# Nanobody mutations against a Stenotrophomonas carrier domain-containing protein

Target, a carrier domain-containing protein from Stenotrophomonas: MNTELNLQDLRRLTAAHLGRPLEEIGSQQRLVEDLEIDSLEMHALLIQIEEAGGTLPDAEALRDVVTLADLYRAMVGPDAPPWSA

Starting nanobody, numbered sequentially along its chain: DVQLVESGGGSVQAGGSLRLSCAASGKTDGIYLMGWFRQAPGKEREGVAAGWTSDGDTYYADSVKGRFTVSLDNAENTVYLQMNSLKPEDTALYYCAAEVELIDSYGLIEDVLYWGQGTQVTVSS

The two are predicted to dock like this:
Amino acid sequence: MNTELNLQDLRRLTAAHLGRPLEEIGSQQRLVEDLEIDSLEMHALLIQIEEAGGTLPDAEALRDVVTLADLYRAMVGPDAPPWSA
Amino acid sequence: DVQLVESGGGSVQAGGSLRLSCAASGKTDGIYLMGWFRQAPGKEREGVAAGWTSDGDTYYADSVKGRFTVSLDNAENTVYLQMNSLKPEDTALYYCAAEVELIDSYGLIEDVLYWGQGTQVTVSS
């Protein structure tokens, strides 16, 4: 699995995708309740992530994702280094 | 700001054990990941073990799996590294690290990685 895209890269990608300043996009914010990402917007975000070189989690892994950090953890898996830098 | 203070380093014979501790102080509310790196002479700093504060999930480098155990005490903002079955190749300066989400009074968010000063672990054969 390619893990070159770290958590801060995901924050930046998400901010760019939403058209919002990076400082409004926190790794611990909830995707739906705080960032207002519905299922259609989530699909669009996942496409942007894959185009940037990220590995997408399967649909089962996505069911337990609540925060942006949860999405990151689902993308890289439990054996990948967790550090943002 | 967050300050990290490591302790517990020292010298042991191969096969021995050491327990490292790292206490965080300052703006600790936003700590979401704590763990350990190490740097041996002539080598790059490498991640050793880490724990997520939200659910206690852990990460270990392959070279230490089964021998090292990371644990967190969220109430004390402290991370521990229990190092068993130590080998000479574990000799390194061990750094505590914490990733912190900082939110200012205006709601602006920044993620920052903080480092301790390091504690030396020396394993002799």

All structures and binding outcomes here are computed predictions, and none has been measured.

## 1. Glu99Asn and Asp111Ser

Both mutations lie in the binder's CDR3. Glu99 rests against target Trp83 and hydrogen-bonds to target Ser84, while Asp111 touches target Arg11 and hydrogen-bonds to target Gln8 and Ser27.

Computed binding is about unchanged, so the starting design remains the baseline. Asn99 only grazes Trp83, and Ser111 keeps just the bond to Gln8. Either the lost hydrogen bonds add little or the mutations offset each other.

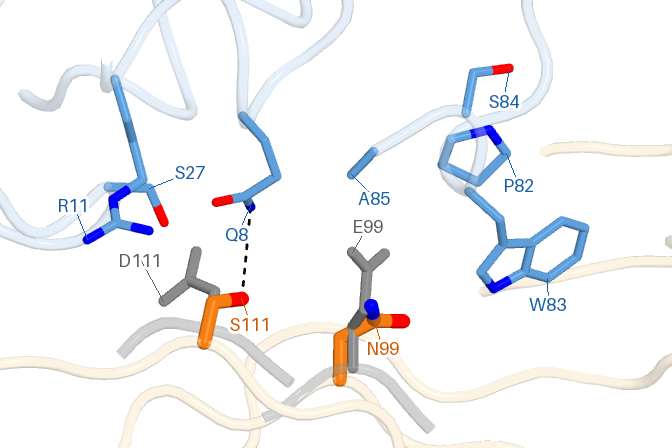
Asp111Ser and Glu99Asn near target Gln8, Ser27, Trp83 and Ser84, with old side chains gray, new ones orange and target residues blue. Only one of the repeated predictions is pictured each time, with dashes for its possible hydrogen bonds; some don't hold up in repeat predictions, and the text doesn't count them.

## 2. Trp52Glu

In CDR2, binder Trp52 lies against target Arg73 and Pro82. The mutation exchanges its broad ring for an acid.

This is predicted to weaken binding and is dropped. No reliable bound structure emerges, but the likely lesson is that proline and arginine make good partners for an aromatic face, which an opposite charge near Arg73 does not replace.

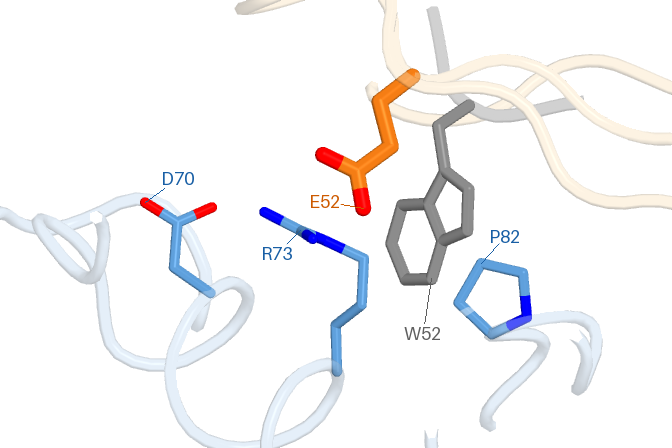
Trp52Glu beside target Asp70, Arg73 and Pro82.

## 3. Asp57Thr and Glu101Arg

Binder Asp57 in CDR2 forms a salt bridge with target Arg73. Glu101 in CDR3 meets the target loop from Gly26 to Gln28, hydrogen-bonding to its backbone.

The pair gives a predicted loss, and the baseline stands. The complex cannot be modelled with confidence. Arginine may be too long for the space beside the loop, but its effect cannot be separated from that of Thr57.

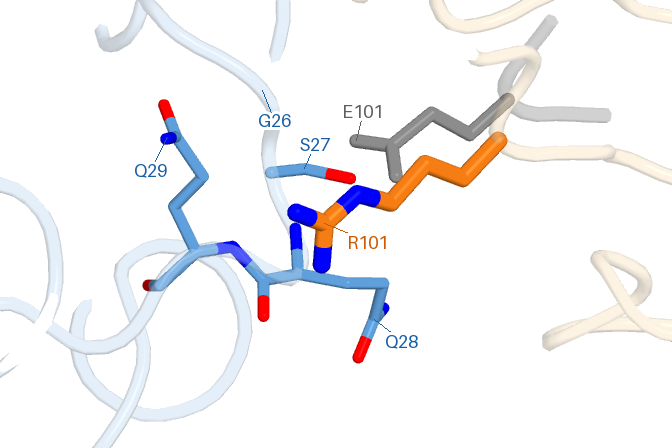
Glu101Arg beside target Gly26, Ser27, Gln28 and Gln29.

## 4. Asp111Gly

This CDR3 mutation removes the side chain that hydrogen-bonds to target Gln8 and Ser27 and leans on target Arg11.

Computed binding goes up, and Gly111 enters the baseline. Glycine bonds to Gln8 through its backbone. Binder Tyr32 gains a hydrogen bond to Gln8, and binder Trp52 reaches target Leu7 and Tyr72, although CDR3 loses contacts with target Gly26 and Gln28. Aspartate may fit this spot imperfectly, its bonds failing to repay the cost of stripping water from a charge held close to the backbone.

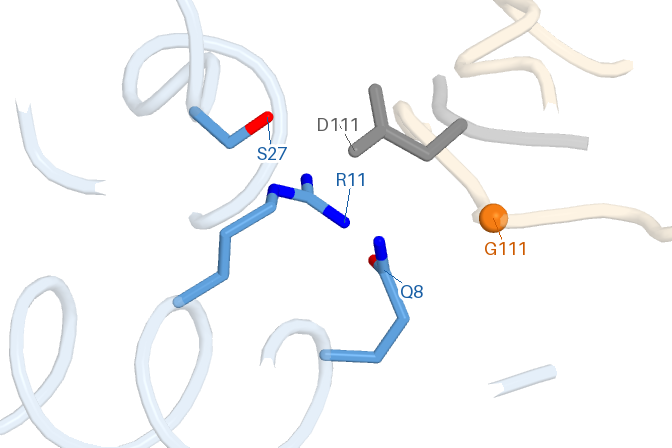
Asp111Gly among target Gln8, Arg11 and Ser27.

## 5. Leu33Phe and Gly111Ser

Binder Leu33 in CDR1 sits against target Pro82 and Trp83, and Gly111 offers its backbone to target Gln8. Both residues grow larger.

The result is a large predicted loss, and neither mutation is kept. With no dependable model of the complex, crowding by the phenylalanine ring is only a plausible explanation, and this mutant alone cannot assign the blame.

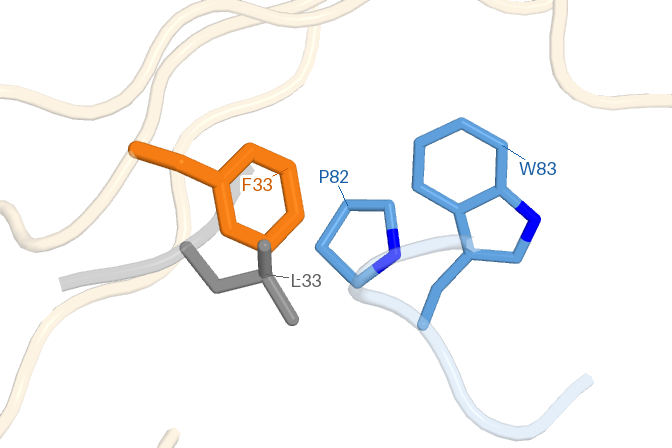
Leu33Phe beside target Pro82 and Trp83.

## 6. Gly35Leu

Binder Gly35, at the end of CDR1, makes only glancing contact with target Trp83. Leucine adds a branched hydrophobic side chain there.

The mutation is predicted to impair binding, so the baseline keeps glycine. No convincing binding arrangement is found. Leucine generally suits a tryptophan ring, but it may lack room among the side chains that surround Trp83 in this baseline.

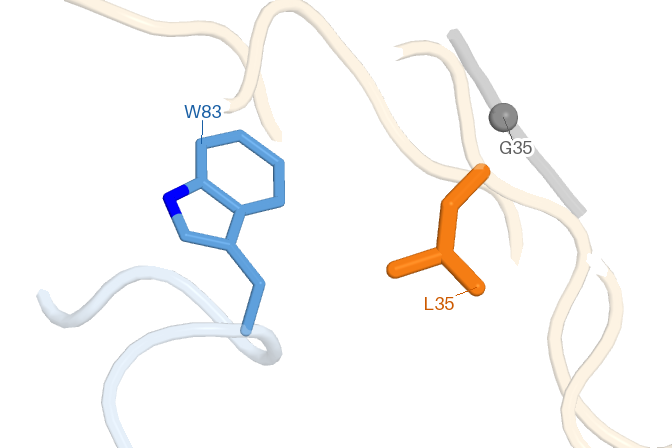
Gly35Leu next to target Trp83.

## 7. Tyr32Ser

In CDR1, binder Tyr32 lies across target Leu7 and Gln28 and hydrogen-bonds to target Gln8. Serine retains a hydroxyl but has no ring.

Computed binding falls sharply, and the mutant is discarded. Its placement on the target is uncertain. The ring probably both covers nonpolar surface and carries the hydroxyl out to Gln8, and serine is too short for either job.

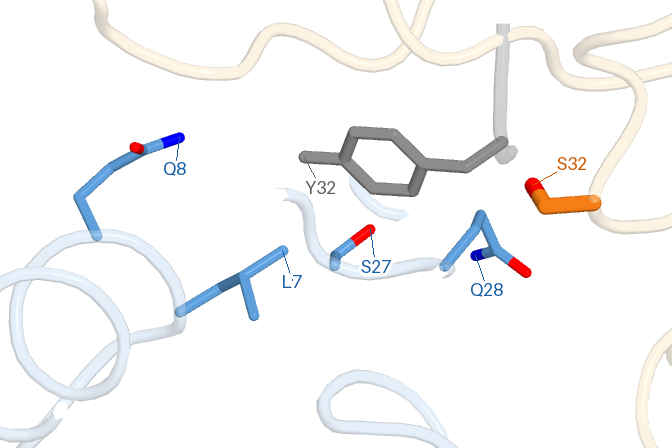
Tyr32Ser with target Leu7, Gln8, Ser27 and Gln28.

## 8. Leu113Ile

Binder Leu113 in CDR3 contacts target Trp83. Isoleucine has the same size but branches closer to the backbone.

Predicted binding holds about level, and the baseline retains leucine. Ile113 touches Trp83 and also target Ala85, while binder Glu99 gains a hydrogen bond to target Ser84. The exact shape here seems to matter little, and added contacts need not bring a predicted gain.

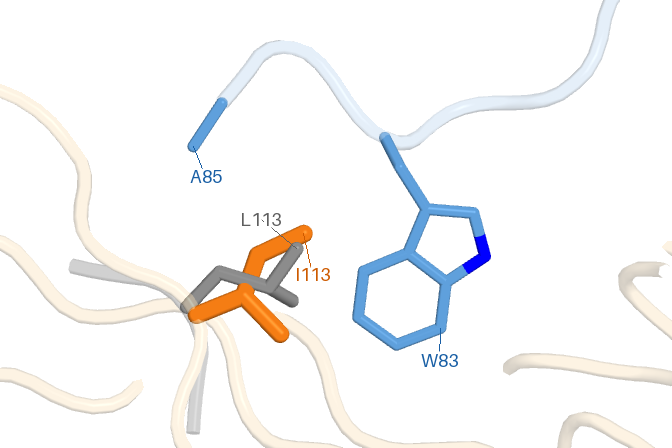
Leu113Ile beside target Trp83 and Ala85.

## 9. Glu101Tyr, Ile109Tyr and Val112Met

All three mutations are in CDR3. Glu101 now hydrogen-bonds to target Gln8 and Ser27. Ile109 contacts target Arg11 and Glu23, with a backbone hydrogen bond to the arginine, and Val112 just brushes target Ala85.

Together they are predicted to weaken binding greatly, and none is carried forward. No trustworthy complex is obtained. The combined bulk may keep CDR3 from settling onto the target, though no single mutation is isolated.

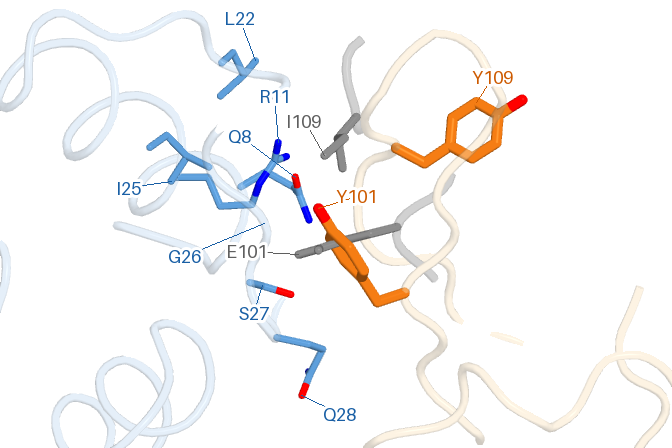
Glu101Tyr and Ile109Tyr near target Gln8, Arg11, Gly26, Ser27 and Gln28.

## 10. Glu101Gln

Binder Glu101 bonds to target Gln8 and to both the side chain and backbone of target Ser27. Glutamine preserves its shape while removing the charge.

This brings a predicted gain, and Gln101 joins Gly111 in the baseline. The new residue only skims the target loop from Gly26 to Gln28. Binder Leu108, however, gains contact with Gly26 and a backbone hydrogen bond to target Glu23, while some contacts elsewhere lapse. The contacts do not clearly explain the result, but a neutral amide may be cheaper to bury than a carboxylate.

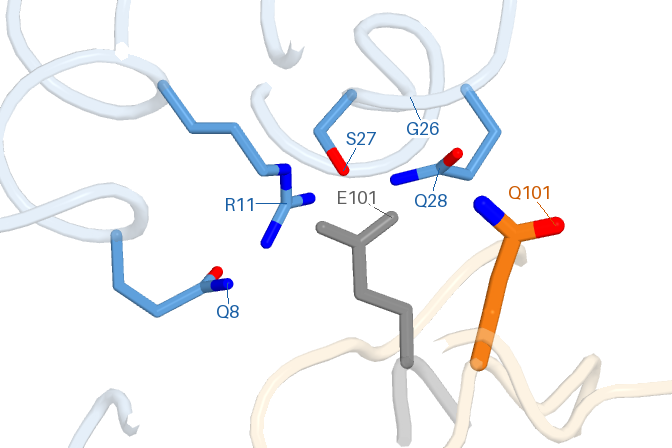
Glu101Gln with target Gln8, Arg11, Gly26, Ser27 and Gln28.

## 11. Glu99Met

Binder Glu99 presses against target Trp83 and Ser84, hydrogen-bonding to the serine's side chain and backbone. Methionine offers similar length with a nonpolar end.

Computed binding goes down, leaving the baseline as it is. Met99 still contacts Trp83, but the Ser84 bonds vanish, and binder Trp52 loses target Leu7. In these surroundings, methionine apparently offers too little to make up for the polar group it replaces.

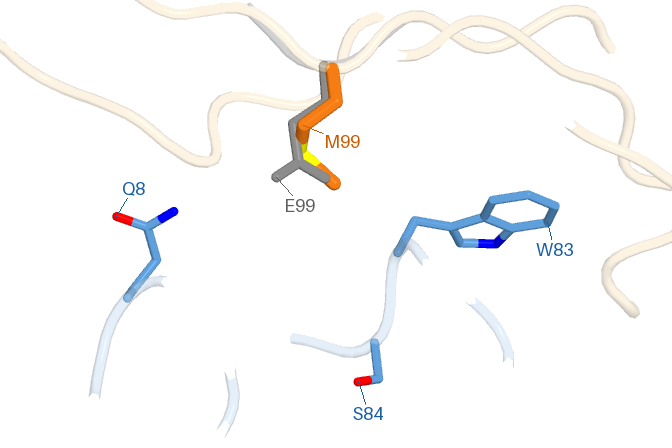
Glu99Met near target Gln8, Trp83 and Ser84.

## 12. Trp52Phe and Asp55Ser

In CDR2, Trp52 spans target Leu7, Arg73 and Pro82, while Asp55 forms a salt bridge with that same arginine. The mutant shrinks the ring and removes the charge.

A large predicted loss follows, and both mutations are set aside. No reliable structure shows why. The ring and acid may hold Arg73 jointly, but the pair does not reveal whether phenylalanine alone would be tolerated.

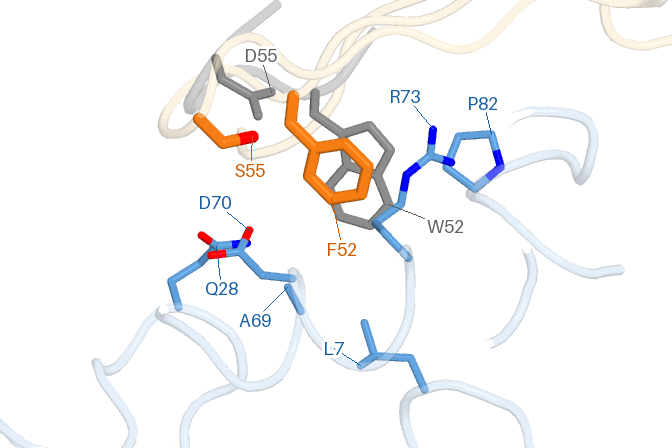
Trp52Phe and Asp55Ser with target Leu7, Asp70, Arg73 and Pro82.

## 13. Leu33Phe

Binder Leu33, the CDR1 neighbour of target Pro82 and Trp83, now changes without a partner mutation.

It is predicted to impair binding severely, so leucine stays. Again the binder cannot be placed with confidence. Phenylalanine could therefore account for the loss in mutant 5 without help from Ser111, probably because this space is too tight for a rigid ring.

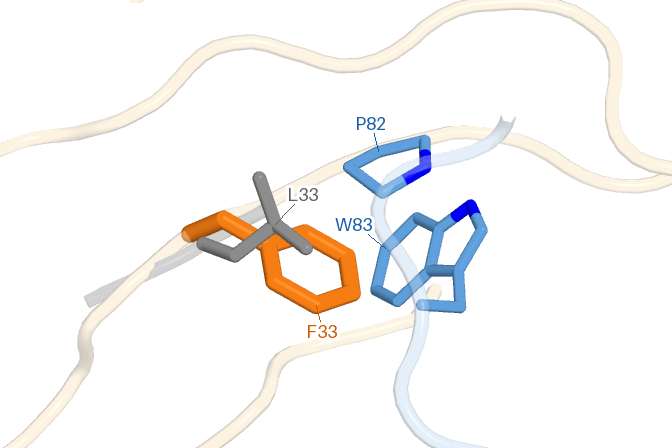
Leu33Phe, laid onto the earlier design's pose, beside target Pro82 and Trp83.

## 14. Thr58Asn and Tyr59Asp

In CDR2, Thr58 scarcely reaches target Pro78, whereas Tyr59 lies along the target loop of Asp79, Ala80, Pro81 and Pro82.

Computed binding drops steeply, and the baseline is unchanged. There is no dependable bound model. Tyr59Asp is the likelier cause, since it removes a ring suited to proline and puts an acid near target Asp79, but Asn58 may contribute.

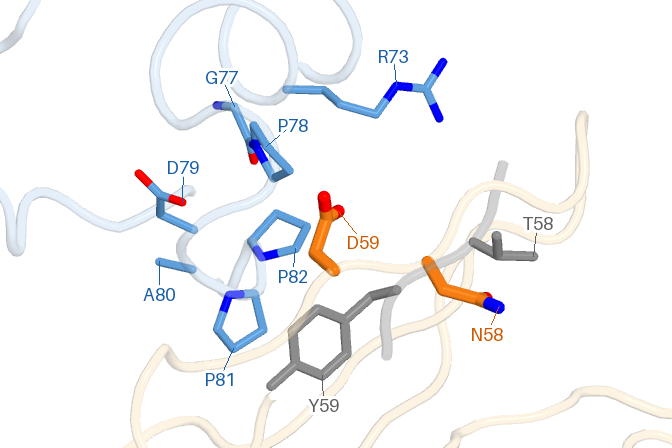
Tyr59Asp and Thr58Asn along target Pro78, Asp79, Ala80, Pro81 and Pro82.

## 15. Asp57Lys and Gly111Glu

The CDR2 mutation reverses the charge of Asp57, a salt-bridge partner of target Arg73. The CDR3 mutation adds a long acid where Gly111 now only grazes target Gln8 and Ser84.

The pair is predicted to strengthen binding, and both enter the baseline. Lys57 hardly meets Arg73, so that salt bridge appears dispensable. Glu111 hydrogen-bonds to target Gln8 and Ser27 and lies against target Arg11 and Gly26. Binder Ile109 regains its backbone bond to Arg11, while Leu108 loses the contacts it gained in mutant 10. Glutamate's extra carbon may let it reach this polar patch more comfortably than aspartate, although the credit belongs to the pair.

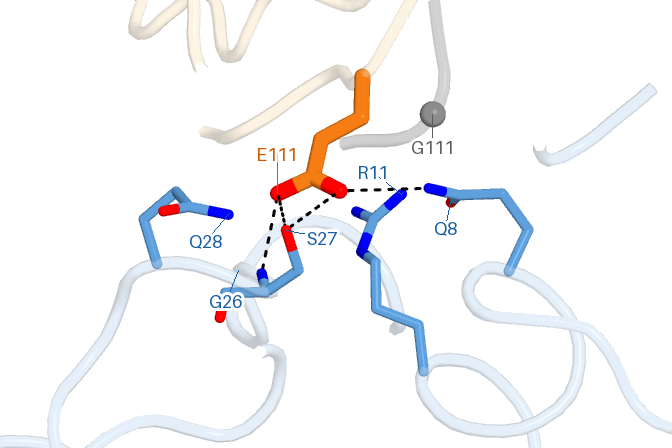
Gly111Glu, with the old binder laid onto the new pose, near target Gln8, Arg11, Gly26 and Ser27.

## 16. Gly35Leu, Glu99Met and Leu113Gln

These binder positions surround target Trp83. Gly35 brushes it, Glu99 contacts it while bonding to target Ser84, and Leu113 touches both it and target Ala85.

Computed binding goes up, and all three mutations join the baseline. Leu35 now rests on Trp83, Met99 only skims target Gln8 and Ala85, and Gln113 has no lasting target contact. Binder Ala50 gains target Pro82 and binder Trp52 gains target Tyr72. Meanwhile binder Leu33 and Ala97 leave Trp83, and binder Lys65 loses its salt bridge to target Asp79.

Gly35Leu and Glu99Met each give a predicted loss alone, on earlier baselines. A reasonable inference is that the pocket repacks as a unit, with changes at 99 and 113 making room for Leu35.

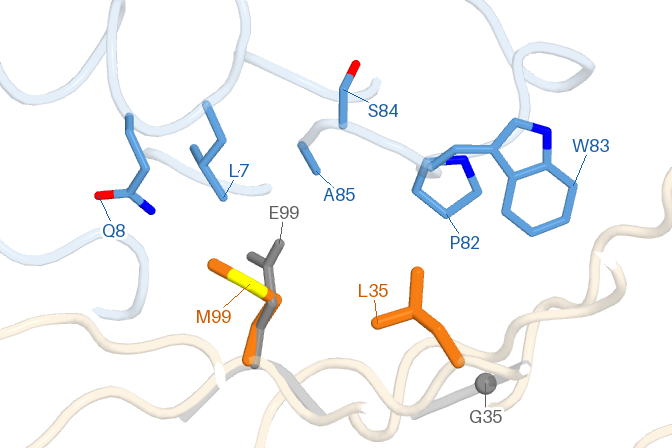
Glu99Met and Gly35Leu near target Gln8, Pro82, Trp83, Ser84 and Ala85.

## 17. Asp55Ser

Binder Asp55 in CDR2 makes a salt bridge with target Arg73. Serine is shorter and neutral.

The mutation is predicted to weaken binding greatly and is not kept. No credible complex remains to inspect, but the single change points to the salt bridge as important. With lysine at binder position 57, removing this acid may also leave neighbouring positive charges unbalanced.

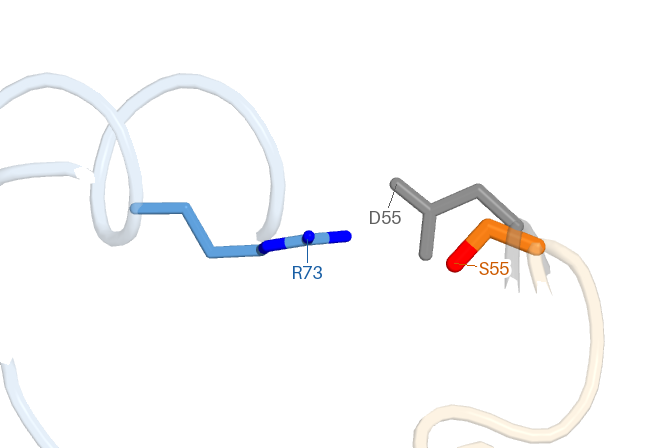
Asp55Ser, laid onto the earlier design's pose, beside target Arg73.

## What the predictions favor

The best design is mutant 16, with a confidently modelled interface and a large predicted gain over the start. Relative to the starting nanobody, it carries Gly35Leu, Asp57Lys, Glu99Met, Glu101Gln, Asp111Glu and Leu113Gln.

Its sequence: DVQLVESGGGSVQAGGSLRLSCAASGKTDGIYLMLWFRQAPGKEREGVAAGWTSDGKTYYADSVKGRFTVSLDNAENTVYLQMNSLKPEDTALYYCAAMVQLIDSYGLIEEVQYWGQGTQVTVSS

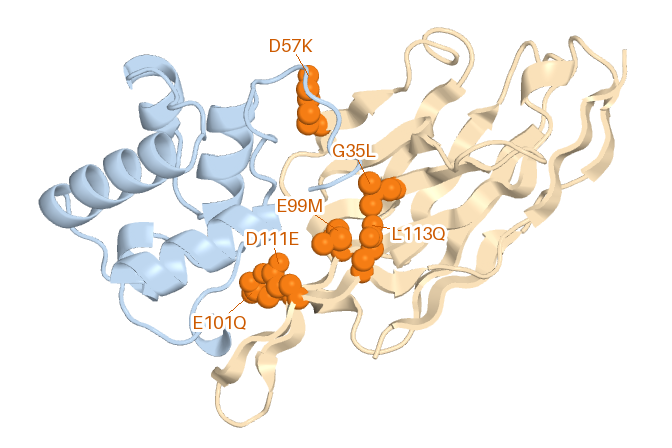
The whole final complex, with the target pale blue, the binder pale orange and side chains that differ from the start as orange spheres.

The predictions favor a fitted hydrophobic surface around target Pro82 and Trp83, supplied by binder Leu33, Leu35, Phe37 and Ala50. Leu35 is favored only in company with Met99 and Gln113, so these positions are best treated together. Aromatic binder residues cover the adjoining surfaces: Tyr59 on the proline-rich loop, Trp52 against target Tyr72, Arg73 and Pro82, and Tyr32 across target Leu7, Gln8 and Gln28.

Charge preferences depend on position. The models favor an acid at binder position 55 for target Arg73, but do not require one at 57. They prefer neutral glutamine at 101, beside the target's Gly26 to Gln28 loop. At 111, glycine fares better than aspartate, and glutamate, introduced with Lys57, does better still, engaging target Gln8, Arg11 and Ser27.

The clearest things to avoid in the binder are phenylalanine at 33, serine at 32 or 55, and glutamate at 52. Evidence from combined mutations also argues, less firmly, against an acid at 59 and bulkier residues at 101 and 109.